# Nanobody variants against a Planococcaceae protein kinase domain-containing protein

A tyrosine on a target strand is the landmark of this site, which also takes in neighbouring loops and helices. The target is a protein kinase domain-containing protein from Planococcaceae, possibly a single domain of it. All structures and binding effects here are computed, and none is measured.

Target sequence: MAANHYVTVIDFVDQGSSIYIQVEVFDAKKDQHFREEVRFLDDLLYGELVHPSKSPLSEPCRLMMVEYLRKHFGR

Starting nanobody (VHH): EVQLVESGGGLVKPGGSLRLSCAASGFTFSSNYMAWFRQAPGKEREFVSAISPGGSTYYVDSVKGRFTISRDNAKNSLYLQMNSLRAEDTAVYYCAAFIVGDGGGAVNMYWGQGTLVTVSS

This is the structural model for those sequences.
């Protein structure tokens, strides 16, 4: 059993081009939970947790979070 | 248009090796994170490995020491050298590109079609 990163969508508001998402992320490498609002604008995902340079997440966790949210919302 | 085309999958016995390749086009390859994900039958797709624009590498714990990710920016190509293969490595392997948009504040993601790796006695 390996500890895994995971993403939980707490709530969201879908306004067509924009989706605002309340998300919680567990970063298994840091053993830490993060909770923030992120958003899609069309195919672009914005947020500190997903930001290429400013994210507090370990890189595997950040990349997995991006993959998860895009799959979850069909973007 | 962004395109990612994987190759190198196949059938191999446990303990064997395979090298996966991903040919990329339609974006500035050298500026973006590249990654491998895999999906085994009946399971969710999982992160395997990533490589930064600067060459820093990342691996899921189950493949550390066995798999090596690399990139050749001159050839717009991503590679995964897989050694000491095990039955649990059986999966469709996907190349992924994480492309930075909107002046660096946003991210988009593109997938290849996948290449099947089967590890069987």
């Amino acid at each position: 059993m390996a500890a895994n990163h995971y993403v939980t969508v707490i709530d969201f508001v879908d306004q067509g081009s924009s989706i605002y998402i309340q998300v919680e992320v567990f970063d298994a490498k840091k053993d830490q939970h993060f909770r923030e609002e992120v958003r899609f604008l069309d195919d672009l995902l914005y947020g500190e947790l997903v930001h290429p340079s400013k994210s507090p997440l370990s890189e595997p966790c950040r990349l997995m979070m991006v993959e998860y949210l895009r799959k979850h919302f069909g973007r | 248009e962004v395109q990612l085309v994987e190759s190198g999958g196949g059938l191999v016995k446990p303990g064997g090796s395979l090298r996966l390749s991903c040919a990329a086009s339609g974006f500035t390859f050298s500026s973006n994170y590249m990654a491998w994900f895999r999906q085994a039958p009946g399971k969710e797709r999982e992160f395997v490995s990533a490589i930064s624009p600067g060459g820093s590498t990342y691996y899921v714990d189950s493949v550390k020491g066995r798999f090596t990710i690399s990139r050749d920016n001159a050839k717009n190509s991503l590679y995964l050298q897989m050694n000491s293969l095990r039955a649990e490595d059986t999966a469709v392997y996907y190349c992924a590109a994480f492309i930075v948009g909107d002046g660096g504040g946003a991210v988009n993601m593109y997938w290849g079609q996948g290449t099947l790796v089967t590890v069987s006695s």

Numbering runs sequentially along each chain, without an antibody scheme. At the start, the binder's CDR3 lies along target strand L44 to Y46 and reaches the helix bearing L63, V66, E67 and R70. CDR1, CDR2 and framework residues meet the helical surface from target E59 to E67. Each variant is compared with the parent sequence, meaning the best design so far.

## The strand and the helical face

The binder replacement D102->F leaves predicted affinity about the same. In CDR3, D102 hydrogen-bonds to target Y46 and rests against it, whereas phenylalanine only grazes it. Binder V107 also loses contact with target V50, and binder N108 with target D43. The contacts do not explain why these losses cost so little. The parent sequence keeps D102.

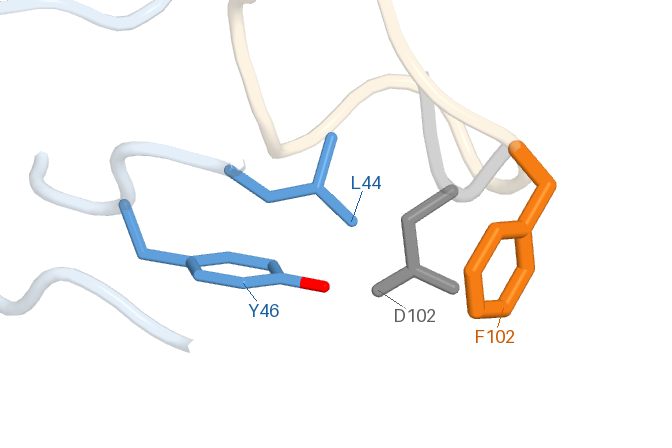
D102->F near target L44 and Y46, with the old side chain gray, the new one orange and target residues blue. Dashes in these pictures mark polar contacts in a single prediction; a bond that most other predictions lack is treated as absent in the text.

Y58->L seems to diminish predicted affinity sharply. The CDR2 tyrosine lies against target E59 and P60, and with leucine the binder has no reliable placement. A broad ring may be needed to cover this end of the helix, and Y58 stays.

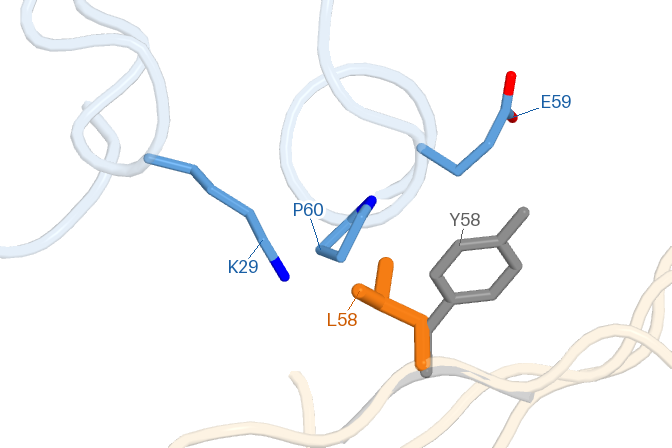
Y58->L laid onto the parent's pose, with target K29, E59 and P60.

Today's variant is V107->W. Predicted call: greatly reduces binding. In CDR3, V107 pairs its backbone with that of target L45 and sets its side chain against target V50 and V66. The variant yields no trustworthy complex, plausibly because the indole is too large for that space.

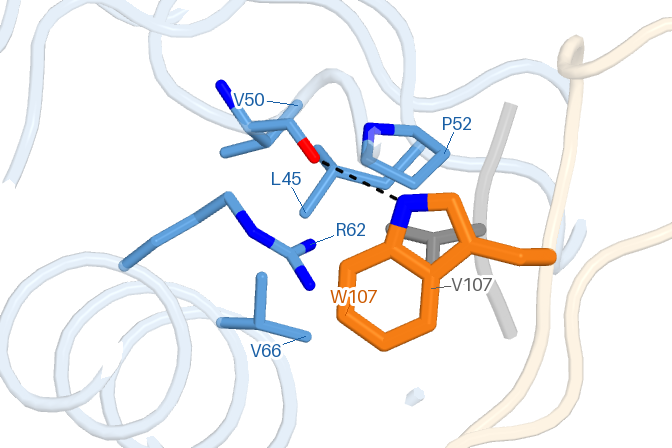
V107->W among target L45, V50, P52, R62 and V66.

The M109->L replacement boosts computed affinity for the target. Both side chains at this CDR3 position touch target V66, E67 and R70. Leucine is less flexible and may fit better against the valine and the hydrocarbon stems of the charged residues. L109 enters the parent sequence.

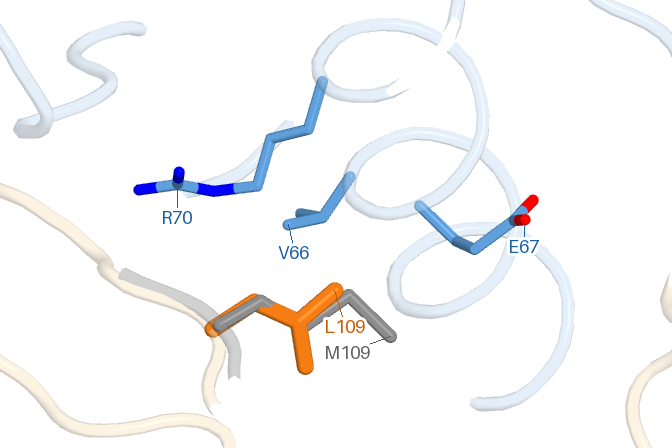
M109->L beside target V66, E67 and R70.

## CDR3 around target V66 and P52

V107->F seems to weaken modelled affinity severely. In the current parent, binder V107 makes a backbone hydrogen bond to target R70 alongside its contacts with L45, V50 and V66. Phenylalanine leaves the docking uncertain, which again suggests too little room for a ring.

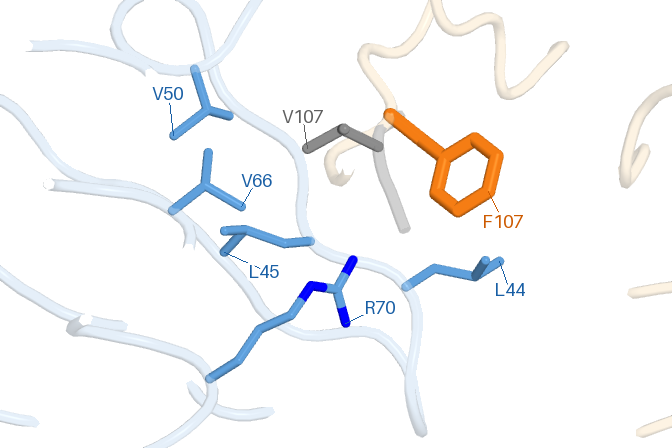
V107->F with target L44, L45, V50, V66 and R70.

Next comes F98->R. Predicted call: much weaker binding. Near the start of CDR3, F98 covers target L63 and V66. No dependable arrangement emerges with arginine, whose charge probably suits this nonpolar patch poorly.

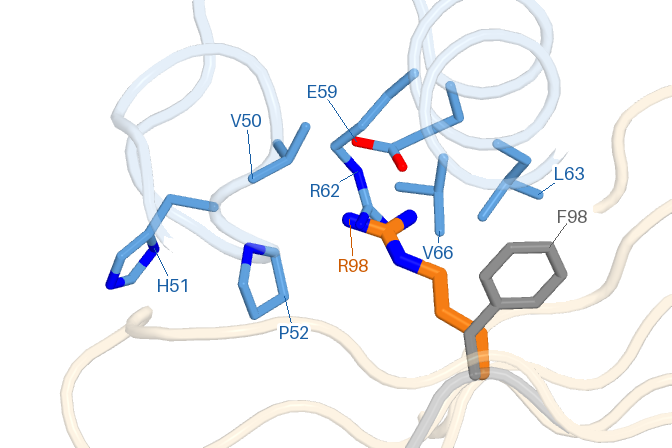
F98->R laid onto the parent's pose, with target V50, H51, P52, E59, R62, L63 and V66.

The F98->I replacement badly compromises predicted affinity. Isoleucine is hydrophobic, yet this binder cannot be placed with confidence either. The target's L63 and V66 patch may therefore require the reach or flat face of the phenyl ring.

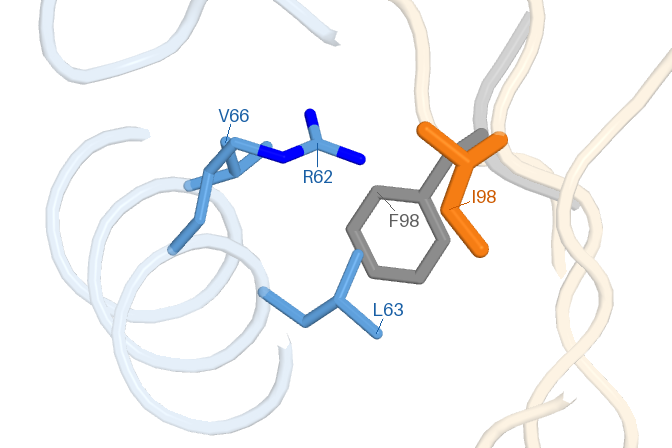
F98->I beside target R62, L63 and V66.

V100->M seems to diminish computed affinity. Valine and methionine at this CDR3 position both lean on target loop residue P52, so the contacts do not account for the drop. The parent sequence retains V100.

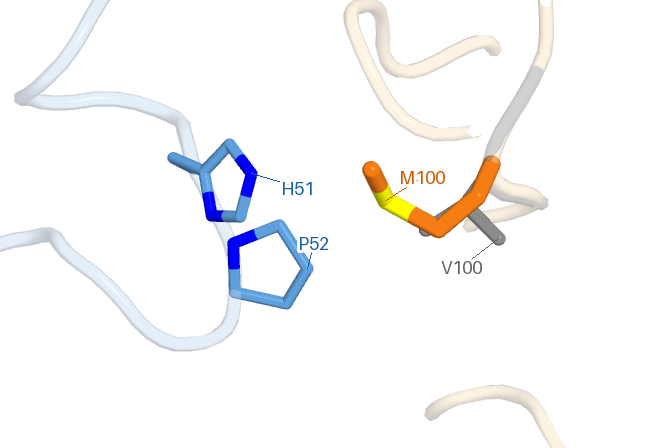
V100->M near target H51 and P52.

## CDR3 between the helix and the strand

The variant under study is L109->I. Predicted call: reduces binding. Isoleucine still meets target V66, E67 and R70, but neighbouring binder N108 no longer touches target D43. Branching closer to the backbone may nudge this stretch of CDR3 out of place. L109 stays.

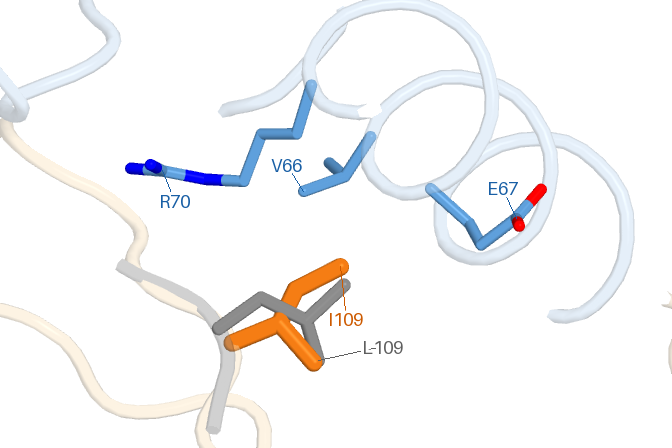
L109->I beside target V66, E67 and R70.

The N108->D replacement leaves expected affinity essentially intact. Binder N108 rests on target D43 and hydrogen-bonds to R70, while aspartate rests on L44 and forms a salt bridge with R70. Any gain from the charge pair may be offset by placing an acid near target D43. The replacement is not carried forward.

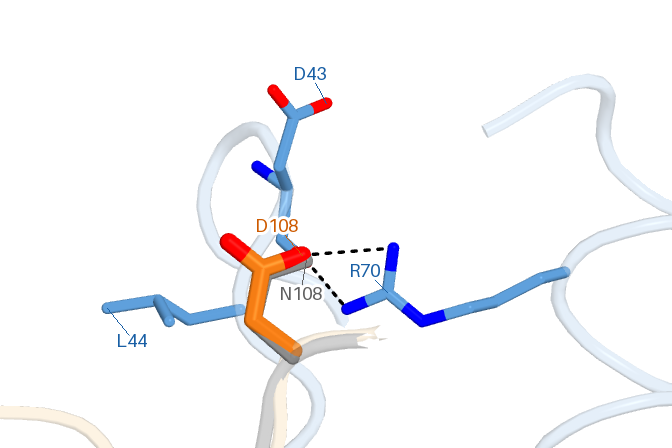
N108->D with target D43, L44 and R70.

G104->E seems to lower predicted affinity. The backbone of binder G104 hydrogen-bonds to target H51, and glutamate gives up that bond to lie against target Y46. Glycine may allow a loop shape that glutamate adopts less easily, and the parent sequence keeps it.

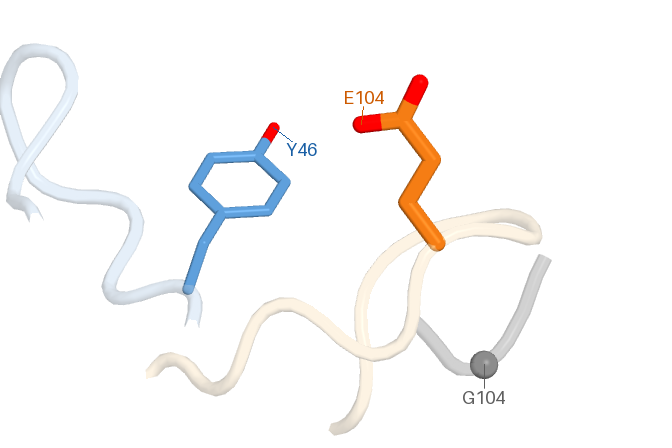
G104->E near target Y46, with the parent laid onto the variant's pose.

Attention turns to V107->L. Predicted call: strongly reduces binding. Leucine is only one carbon larger than valine, yet no credible bound structure results. Valine's compact, beta-branched shape probably suits both the space by target V50 and V66 and the extended backbone that pairs with L45.

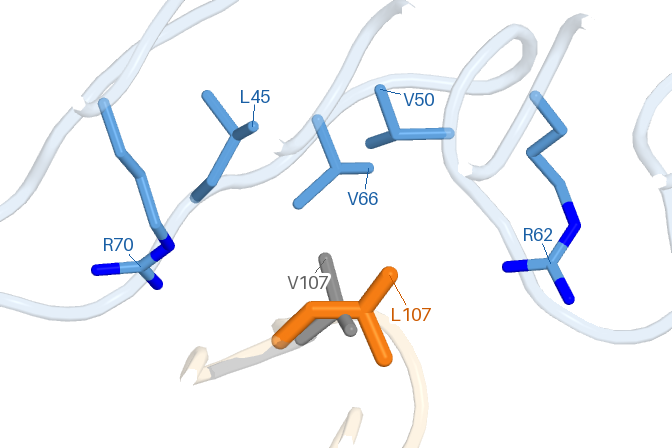
V107->L among target L45, V50, R62, V66 and R70.

The F98->S replacement heavily compromises modelled affinity. The binder's position is unresolved, and a small polar serine would presumably leave target L63 and V66 uncovered. This fits the arginine and isoleucine variants, which also lack the ring. F98 stays.

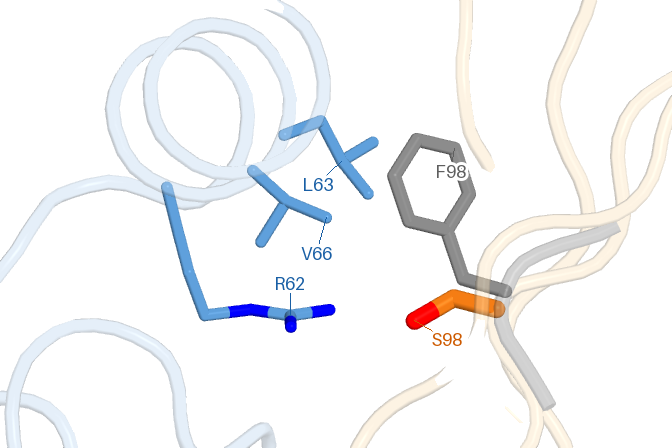
F98->S beside target R62, L63 and V66.

## The CDR3 tip and the target segment from D43 to K54

G105->W seems to enhance predicted affinity. Binder G105 only brushes target L45, Y46 and H51, whereas tryptophan settles against Y46 and K54. The indole likely covers open surface, where an aromatic ring and a long lysine side chain make good partners. W105 joins the parent sequence.

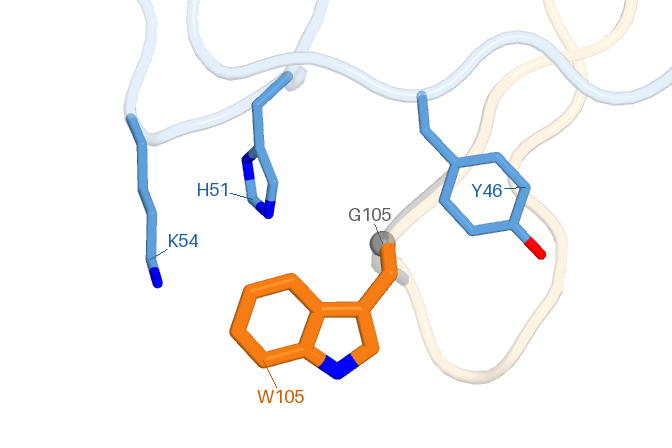
G105->W with target Y46, H51 and K54.

Today's replacement is G101->Y. Predicted call: enhances binding. Binder G101 has no lasting contact with the target, while tyrosine reaches target L44.

Contacts also shift around the loop. The backbone hydrogen bond to target H51 passes from binder G104 to G103. Binder W105 leaves target Y46, gains contact with E48 and pairs its backbone with that of G47, and binder A106 releases target L44. The benefit may come from the tyrosine's own packing, the rearrangement or both. Y101 is carried forward.

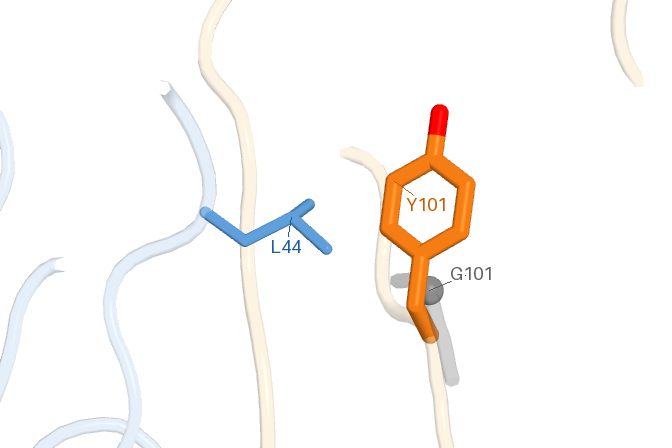
G101->Y beside target L44.

The N108->P replacement severely compromises computed affinity. In this parent, binder N108 touches target D43 and L44 and hydrogen-bonds to R70. With proline the binder docks differently, and position 108 lies by target H51 and P52. Either the missing polar group or proline's constrained backbone could be responsible.

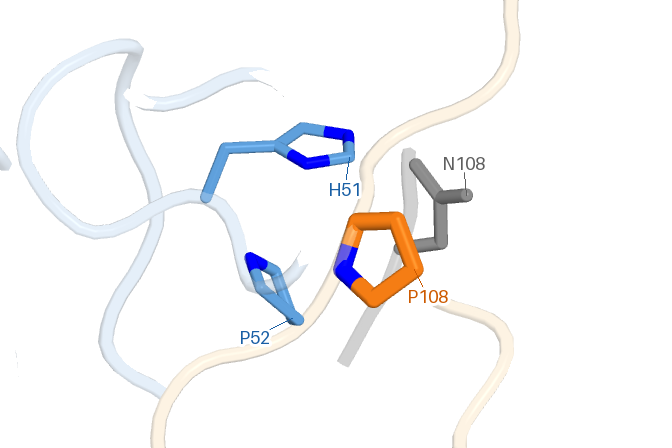
N108->P near target H51 and P52, with the parent laid onto the variant's pose.

N108->A seems to diminish predicted affinity greatly. The binder again sits differently, with alanine against target H51 and P52. Alanine lacks proline's constraint, so the likelier shared cause is the loss of a polar partner for target R70, a role that aspartate can fill. N108 stays.

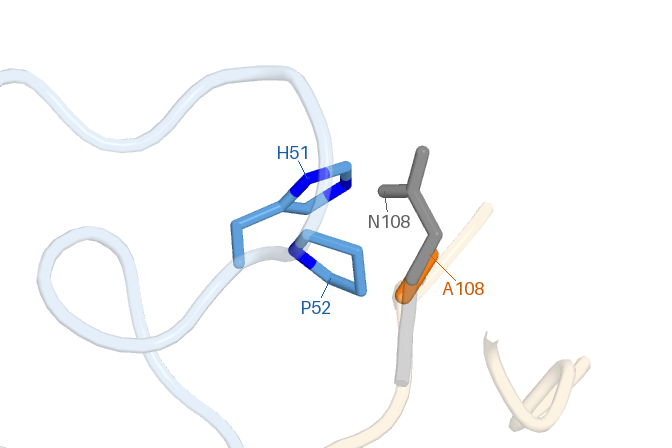
N108->A near target H51 and P52, with the parent superimposed on the variant's pose.

## The whole interface

The best design carries M109->L, G105->W and G101->Y. It ranks far above the start in predicted binding, and its interface is modelled with confidence.

Final sequence: EVQLVESGGGLVKPGGSLRLSCAASGFTFSSNYMAWFRQAPGKEREFVSAISPGGSTYYVDSVKGRFTISRDNAKNSLYLQMNSLRAEDTAVYYCAAFIVYDGGWAVNLYWGQGTLVTVSS

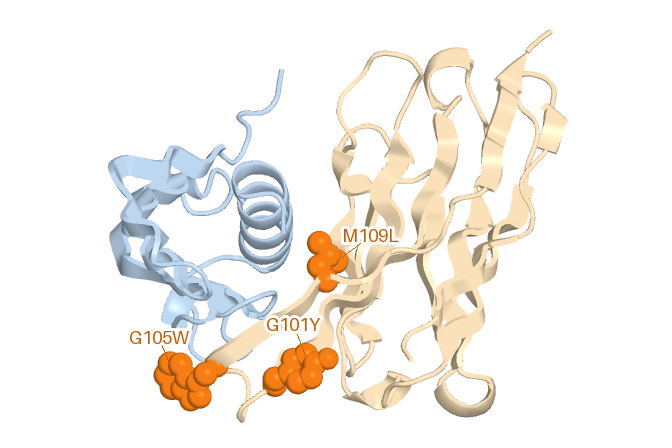
The final complex, with the target pale blue, the binder pale orange and the side chains that differ from the start as orange spheres.

The predictions favor a closely fitted hydrophobic core. Binder F98 puts a ring over target L63 and V66, and Y58 puts another against target E59 and P60. A compact valine at binder 107 fits by target V50 and V66 while pairing with the L45 backbone. At binder 109, leucine outranks methionine and isoleucine, and at 100, valine outranks methionine. Position 108 calls for a short polar side chain, asparagine or aspartate, that engages target R70.

Added aromatic bulk is favored at binder 101, against target L44, and at 105, against target G47, E48, H51 and K54. Binder D102 bonds to the landmark target Y46, although phenylalanine is tolerated there in the starting design. The final model also has contacts that no variant tests: binder Y33 with target E59 and L63, binder F37, R45 and W111 around target E67, and a salt bridge from binder E44 to target K71.

The predictions argue against enlarging binder V107, removing the ring at 58 or 98, putting glutamate in place of G104, or stripping the polar group from position 108.